The target was a Gp49 family protein from Pseudomonadota.

Target sequence: MNNTSNAPRVTLSDIEAEIVSEFYFTASQGMLGESELGSKPASWTGWDNVTFCAIRLRNGTKVVGINYGAIDPAQHSEERGRKEARDAAIEQIWPLLGFRLRDALAVLKR

Starting nanobody, numbered sequentially along its chain: QVQLVESGGGLVQAEGSLRLSCLVSGDTFSLGTIGWYRQAPGKQREFVARILGEDDPAYADSVRGRFTISKDNSKKTLYLQMGSLQPEDTAVYYCRLLDGESYWGQGTQVTVSS

The predicted pose of the binder on its target:
């Protein structure tokens, strides 16, 4: 039947429901964590604008989104960096769930 | 260490409104993703809405236009304003903070009668 009520598709709800872990750090925070220093040197300030968002899905799949910072540093904020990094991670999830849906539909012979 | 406590659930007639609150307590109220999920009897828990920072919220298609998510960082409280409620909105509503791990509240029952 080619007239179903809704064509199956991945939705934002599907993606948000798959997420079980999510965290953020900046490049400078990562550099500090790898060092023996108690605080960030001033020379690392340019790395404060590079934000990472790591997401783990229910089945163990991981993605990492990165915001590389605005060309104009005055346009950067922690909040903006986190949002853009998360958006970049989410963009990687869409095709993963799309592939899963195609597999499921192929098995069902619809 | 992080605790989330939902409130504001109850019984309401169709087309009615409710406002849910979620108080976050503990050492950290972060810039993590915070939102609402719901679980109807016999169904899987589903996404309702989330907010990151104070910018663009995101909503499930089923609630877009009817529900509004917001938060007050000074009070460490997340809100869900639910309008035009329908019987299919009946569920236990859960608050969730994603900050490394997932932290869940105990849930608050919303029942919409026809």

The structures and binding changes that follow came from a computer model, and none was observed experimentally.

## Mutant 1: position 96

The sequence containing p.Arg96Asp was predicted to bind the target far more loosely than the starting design. In CDR3, Arg96 had hydrogen-bonded to the backbone of target Ile19, and the mutant could not be placed reliably. Aspartate, being short and acidic, presumably could not replace that long hydrogen-bond donor.

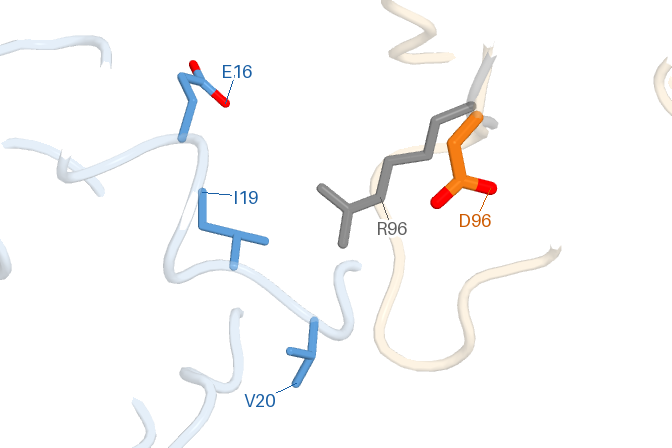
p.Arg96Asp overlaid on the earlier pose near target Glu16, Ile19 and Val20, with the old side chain gray, the new one orange and target residues blue. These views use one predicted model apiece and draw its polar contacts as dashes; some don't hold up in repeat predictions, and the text doesn't count them.

## Mutant 2: positions 58 and 99

There was reason to expect that p.Ala58Pro/p.Asp99Tyr would weaken binding. Ala58 in CDR2 had only grazed target Leu12, and Asp99 in CDR3 target Glu22. Such marginal contacts did not explain why the mutant's binding position became uncertain.

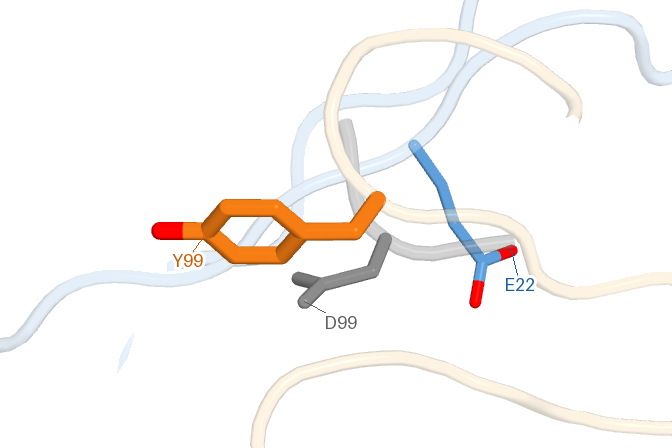
p.Asp99Tyr beside target Glu22.

## Mutant 3: CDR1 and CDR2

Predicted binding after p.Thr33Ala/p.Arg50Tyr/p.Glu54Met/p.Asp55Phe was greatly reduced. Thr33 had hydrogen-bonded to target Glu22, Arg50 had formed a salt bridge with target Glu16, and the Glu54 backbone had bonded to target Glu79, which lay near the like-charged Asp55. No trustworthy arrangement emerged. Trading polar groups for hydrophobic ones probably suited this charged surface poorly.

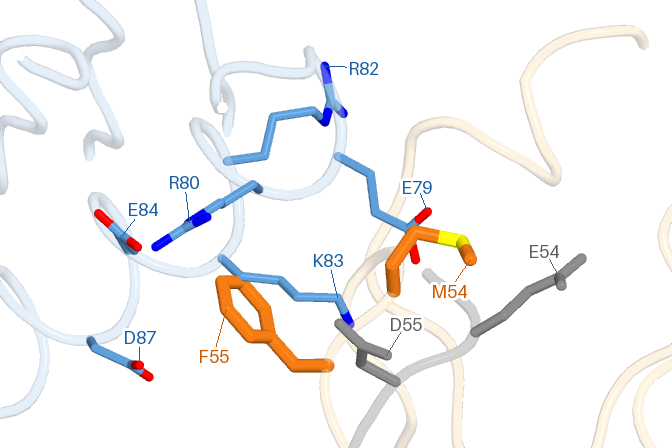
p.Glu54Met/p.Asp55Phe overlaid on the earlier pose near target Glu79, Arg80, Arg82 and Lys83.

## Mutant 4: positions 32 and 54

The sequence containing p.Gly32Ala/p.Glu54Ser bound more tightly in the model and became the current lead. Ala32 in CDR1 just brushed target Arg82, as glycine had. Ser54 in CDR2 kept the backbone hydrogen bond to target Glu79 and added a bond of its own. A small hydroxyl plausibly suited that acidic neighbor better than a carboxylate, although the mutations were not tested separately.

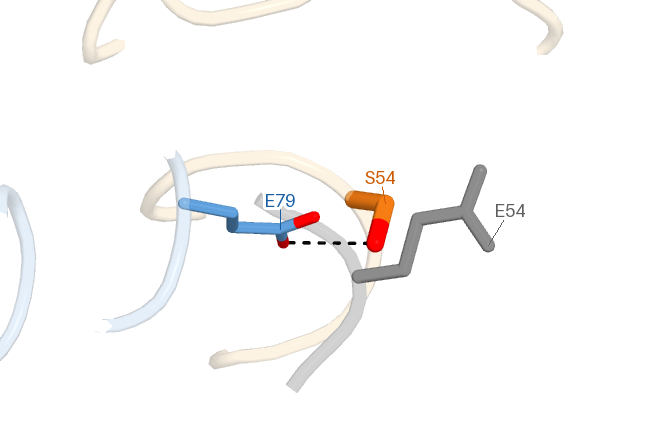
p.Glu54Ser beside target Glu79.

## Mutant 5: all three loops

With p.Leu31Tyr/p.Ser54Glu/p.Leu98Ile/p.Gly100Asn, weaker binding than the current lead's was expected. Tyr31 kept leucine's contacts with target Arg82 but lost the packing against Glu78, and Glu54 gave up the hydrogen bonds to target Glu79. Ile98 extended its packing to target Ile19, while Asn100 lost glycine's backbone pairing with target Glu22. New bonds from Asp99 to target Glu22 and from Thr33 to target Arg86 apparently did not compensate.

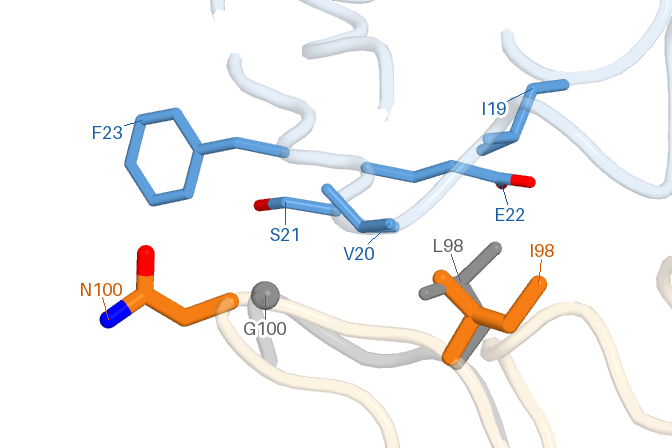
p.Leu98Ile/p.Gly100Asn along target Ile19 to Phe23.

## Mutant 6: position 50 and CDR3

Computed binding after p.Arg50Thr/p.Asp99Asn/p.Gly100Asp/p.Ser102Asn fell steeply. Gly100 had bonded to the target strand at Ser21 and Glu22, and Ser102 to the backbone of target Val20. The model found no dependable fit, perhaps because the mutations disturbed this pairing while also removing Arg50's salt bridge.

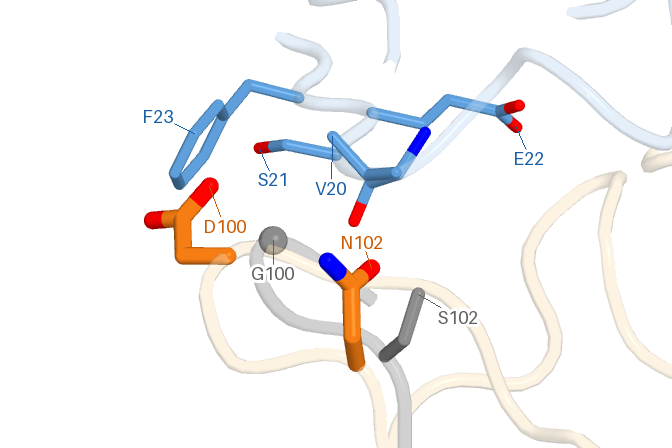
p.Gly100Asp/p.Ser102Asn overlaid on the earlier pose along target Val20 to Phe23.

## Mutant 7: positions 31 and 98

The sequence containing p.Leu31Lys/p.Leu98Phe was predicted to bind about as tightly as the current lead, which was retained. Lys31 gained a salt bridge with target Glu78, and Phe98 spread leucine's packing to target Ile19 and Val20. Those gains may have been offset by the loss of framework Asp61's salt bridge with target Arg9 and Ser102's bond to target Val20.

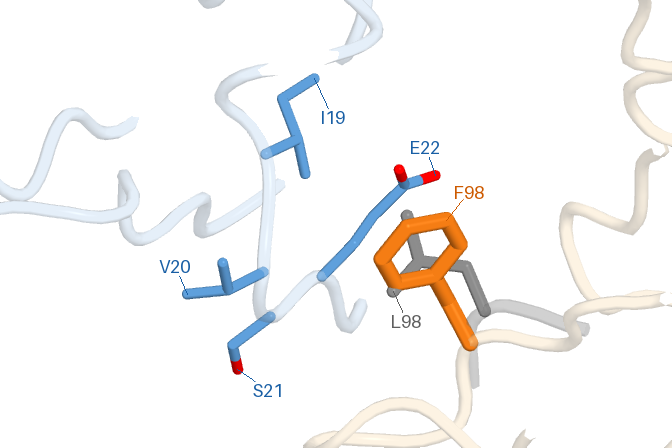
p.Leu98Phe against target Ile19 to Glu22.

## Mutant 8: positions 31, 53, 96 and 99

There was reason to expect much weaker binding from p.Leu31Phe/p.Gly53Ala/p.Arg96Asn/p.Asp99Tyr. Phe31 lost leucine's packing against target Glu78 and Arg82, while Ala53 and Tyr99 made only glancing contacts. Asn96 lost the bond to target Ile19, again suggesting that arginine's reach mattered. Ser54's hydrogen bonds and Asp61's salt bridge also disappeared, although Glu101 gained a salt bridge with target Arg56.

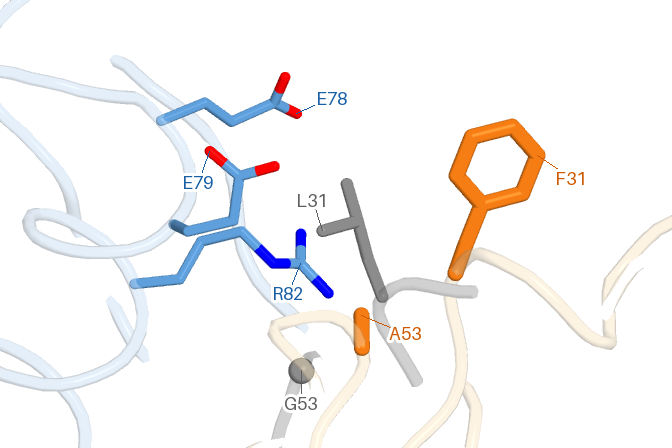
p.Leu31Phe/p.Gly53Ala near target Glu78, Glu79 and Arg82.

## Mutant 9: positions 53 and 98

Modelled binding after p.Gly53Ser/p.Leu98Asn was reduced. Ser53 gained a hydrogen bond to target Arg82, and Asn98 one to the backbone of target Glu22. However, Leu31 lost its packing on the target helix, and Ser54 its backbone bond to target Glu79. The new bonds seemed to come at the expense of existing contacts.

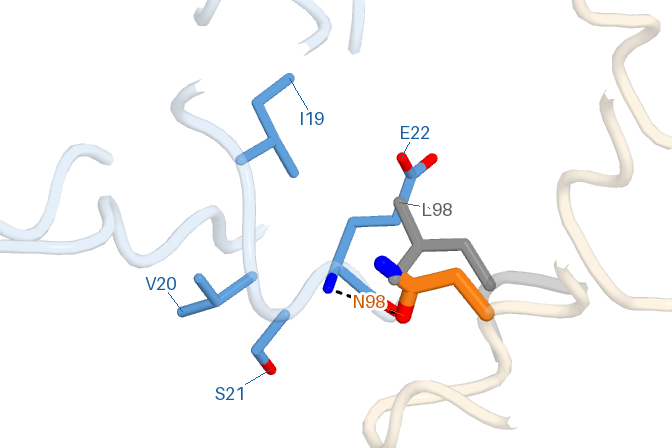
p.Leu98Asn beside target Ile19 to Glu22.

## Mutant 10: positions 31 and 50

The sequence containing p.Leu31Val/p.Arg50Pro bound far more loosely in the prediction. Its position on the target was unresolved. Valine shortened a side chain that had rested on target Glu78 and Arg82, while proline removed the charge facing target Glu16 and may have distorted the nanobody's backbone.

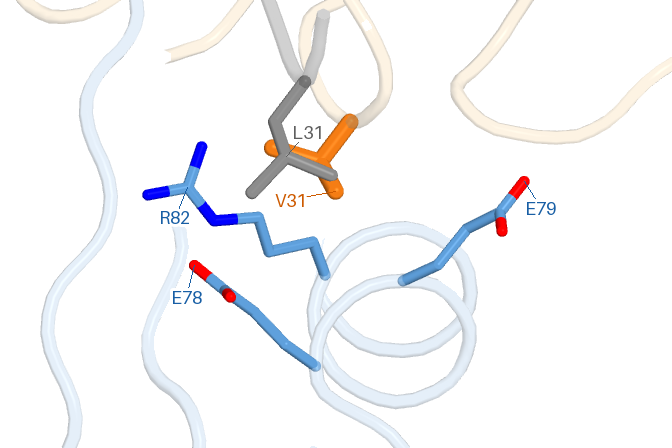
p.Leu31Val near target Glu78, Glu79 and Arg82.

## Mutant 11: position 33

Binding was expected to be much weaker with p.Thr33Lys alone. Threonine had hydrogen-bonded to target Glu22, and the mutant could not be docked convincingly. Although lysine complemented that glutamate in charge, it may have been too long for the site or repelled by nearby target Arg86.

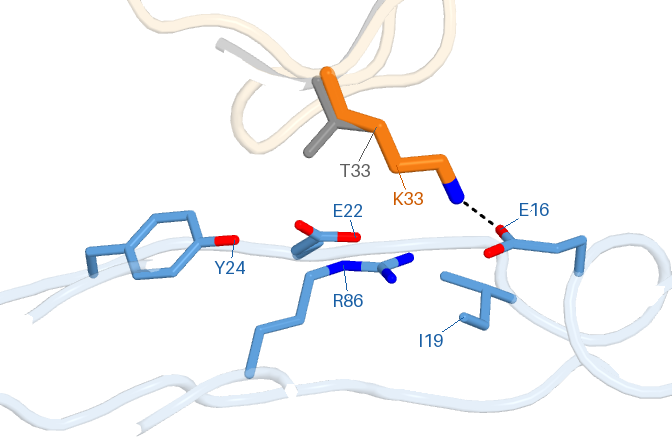
p.Thr33Lys among target Glu16, Ile19, Glu22, Tyr24 and Arg86.

## Mutant 12: position 98

Predicted binding after p.Leu98Ser declined. Leucine had packed against target Ser21 and Glu22, whereas serine reached only Glu22, against which Thr33 now also packed. This lone mutation suggested that the strand favored a larger, nonpolar cover.

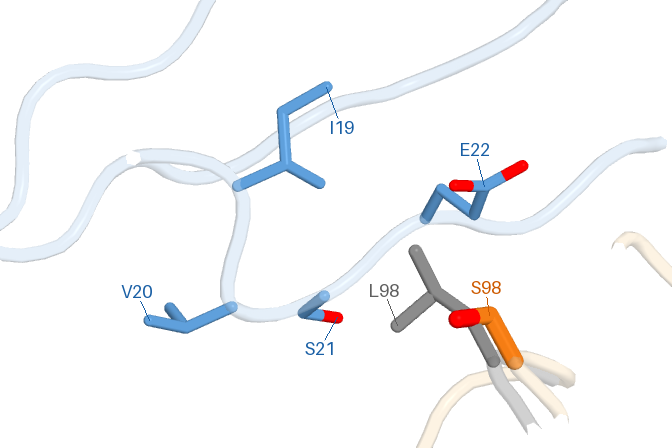
p.Leu98Ser beside target Ile19 to Glu22.

## Mutant 13: position 56

The sequence containing p.Asp56Tyr was predicted to bind more tightly and became the current lead. In CDR2, aspartate had formed a salt bridge with target Lys83. Tyrosine instead lay against target Glu79, Arg80 and Lys83, whose long side chains offered carbon surface for a ring. Leu52 and Asp55 also gained contacts with this helix, though Ser54 lost its side-chain bond. Broader packing appeared to outweigh the charge pair.

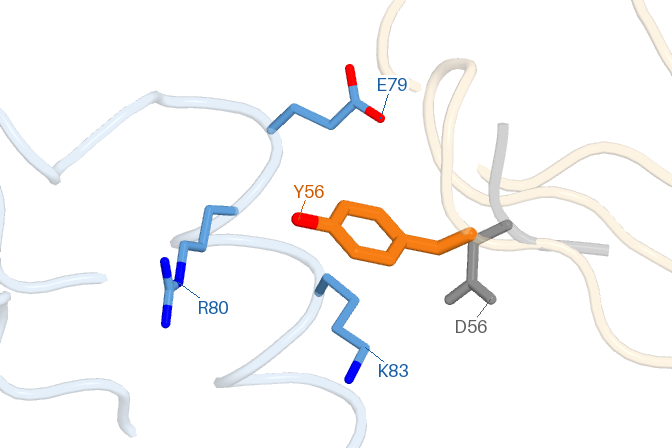
p.Asp56Tyr against target Glu79, Arg80 and Lys83.

## Mutant 14: positions 28, 31, 34 and 55

There was reason to expect stronger binding from p.Thr28Ser/p.Leu31Arg/p.Ile34Val/p.Asp55Ser, and this mutant became the current lead. Arg31 exchanged leucine's packing for a salt bridge with target Glu78, keeping the backbone bond to target Arg82 despite their like charges. Ser55 replaced a carboxylate beside target Glu79 with a hydrogen-bonding hydroxyl. Positions 28 and 34 made no lasting target contact before or after. Better matching of the acidic patch was a plausible cause, but no mutation was isolated.

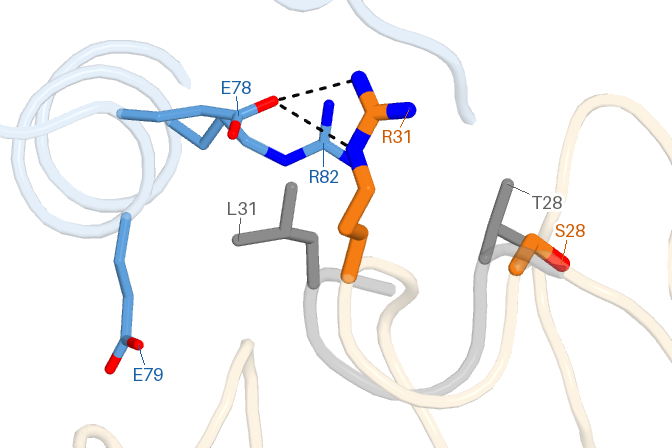
p.Thr28Ser/p.Leu31Arg with target Glu78, Glu79 and Arg82.

## Mutant 15: positions 50 and 99

Computed binding after p.Arg50Gly/p.Asp99Glu dropped sharply. No reliable complex was obtained. Asp99 had scarcely met the target, so losing Arg50's salt bridge with target Glu16 was the likelier cause.

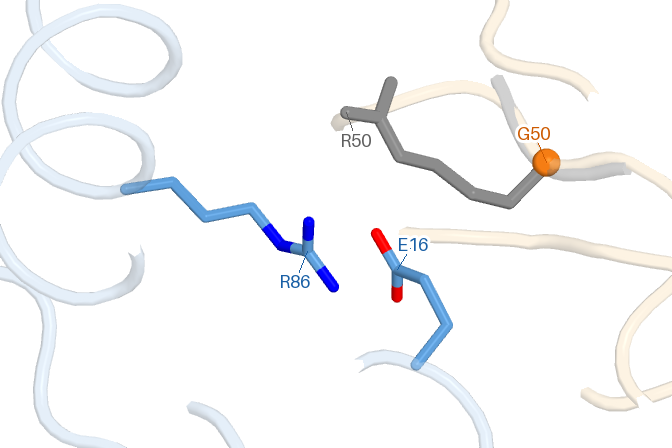
p.Arg50Gly overlaid on the earlier pose near target Glu16 and Arg86.

## Mutant 16: positions 54 and 101

The sequence containing p.Ser54Asn/p.Glu101Trp bound more loosely in the model. Asn54 retained the backbone bond to target Glu79. Where Glu101 had skimmed target Val20, tryptophan merely skimmed Val20, Ser21 and Arg56. Leu98 and Asp99 gained strand contacts, but Asp61 lost its salt bridge with target Arg9, which may have contributed.

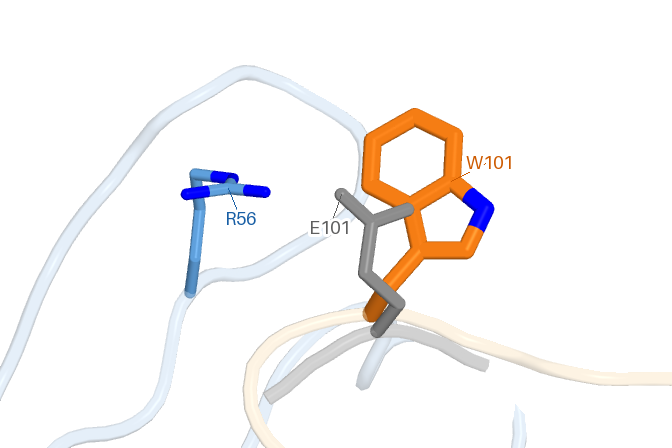
p.Glu101Trp near target Arg56.

## The overall picture

The best design was mutant 14, predicted to bind far better than the start, with a confidently modelled interface. It carried p.Thr28Ser/p.Leu31Arg/p.Gly32Ala/p.Ile34Val/p.Glu54Ser/p.Asp55Ser/p.Asp56Tyr.

Final sequence: QVQLVESGGGLVQAEGSLRLSCLVSGDSFSRATVGWYRQAPGKQREFVARILGSSYPAYADSVRGRFTISKDNSKKTLYLQMGSLQPEDTAVYYCRLLDGESYWGQGTQVTVSS

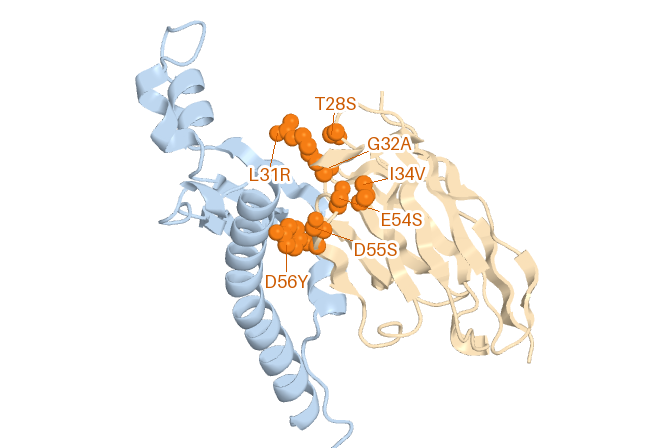
The final complex, with the target pale blue, the nanobody pale orange and side chains differing from the start as orange spheres.

Along target Ile19 to Glu22, the predictions favored keeping the nanobody's original contacts: long, basic Arg96, compact Thr33, nonpolar Leu98, and Gly100 and Ser102 bonding to the backbone. At target Glu16 they favored Arg50, supported by framework Tyr37 and Phe47, with Asp61 pairing with target Arg9. Every mutant lacking Arg50 fared far worse, though each carried other mutations.

On the target helix from Glu78 to Arg86, the predictions favored an aromatic ring at nanobody position 56 alongside Leu52. Less certainly, they favored arginine at 31 facing target Glu78 and small hydroxyls at 54 and 55 facing target Glu79. They argued against acids at 54, 55 or 96, lysine at 33, serine at 98, and new contacts bought at the cost of established ones.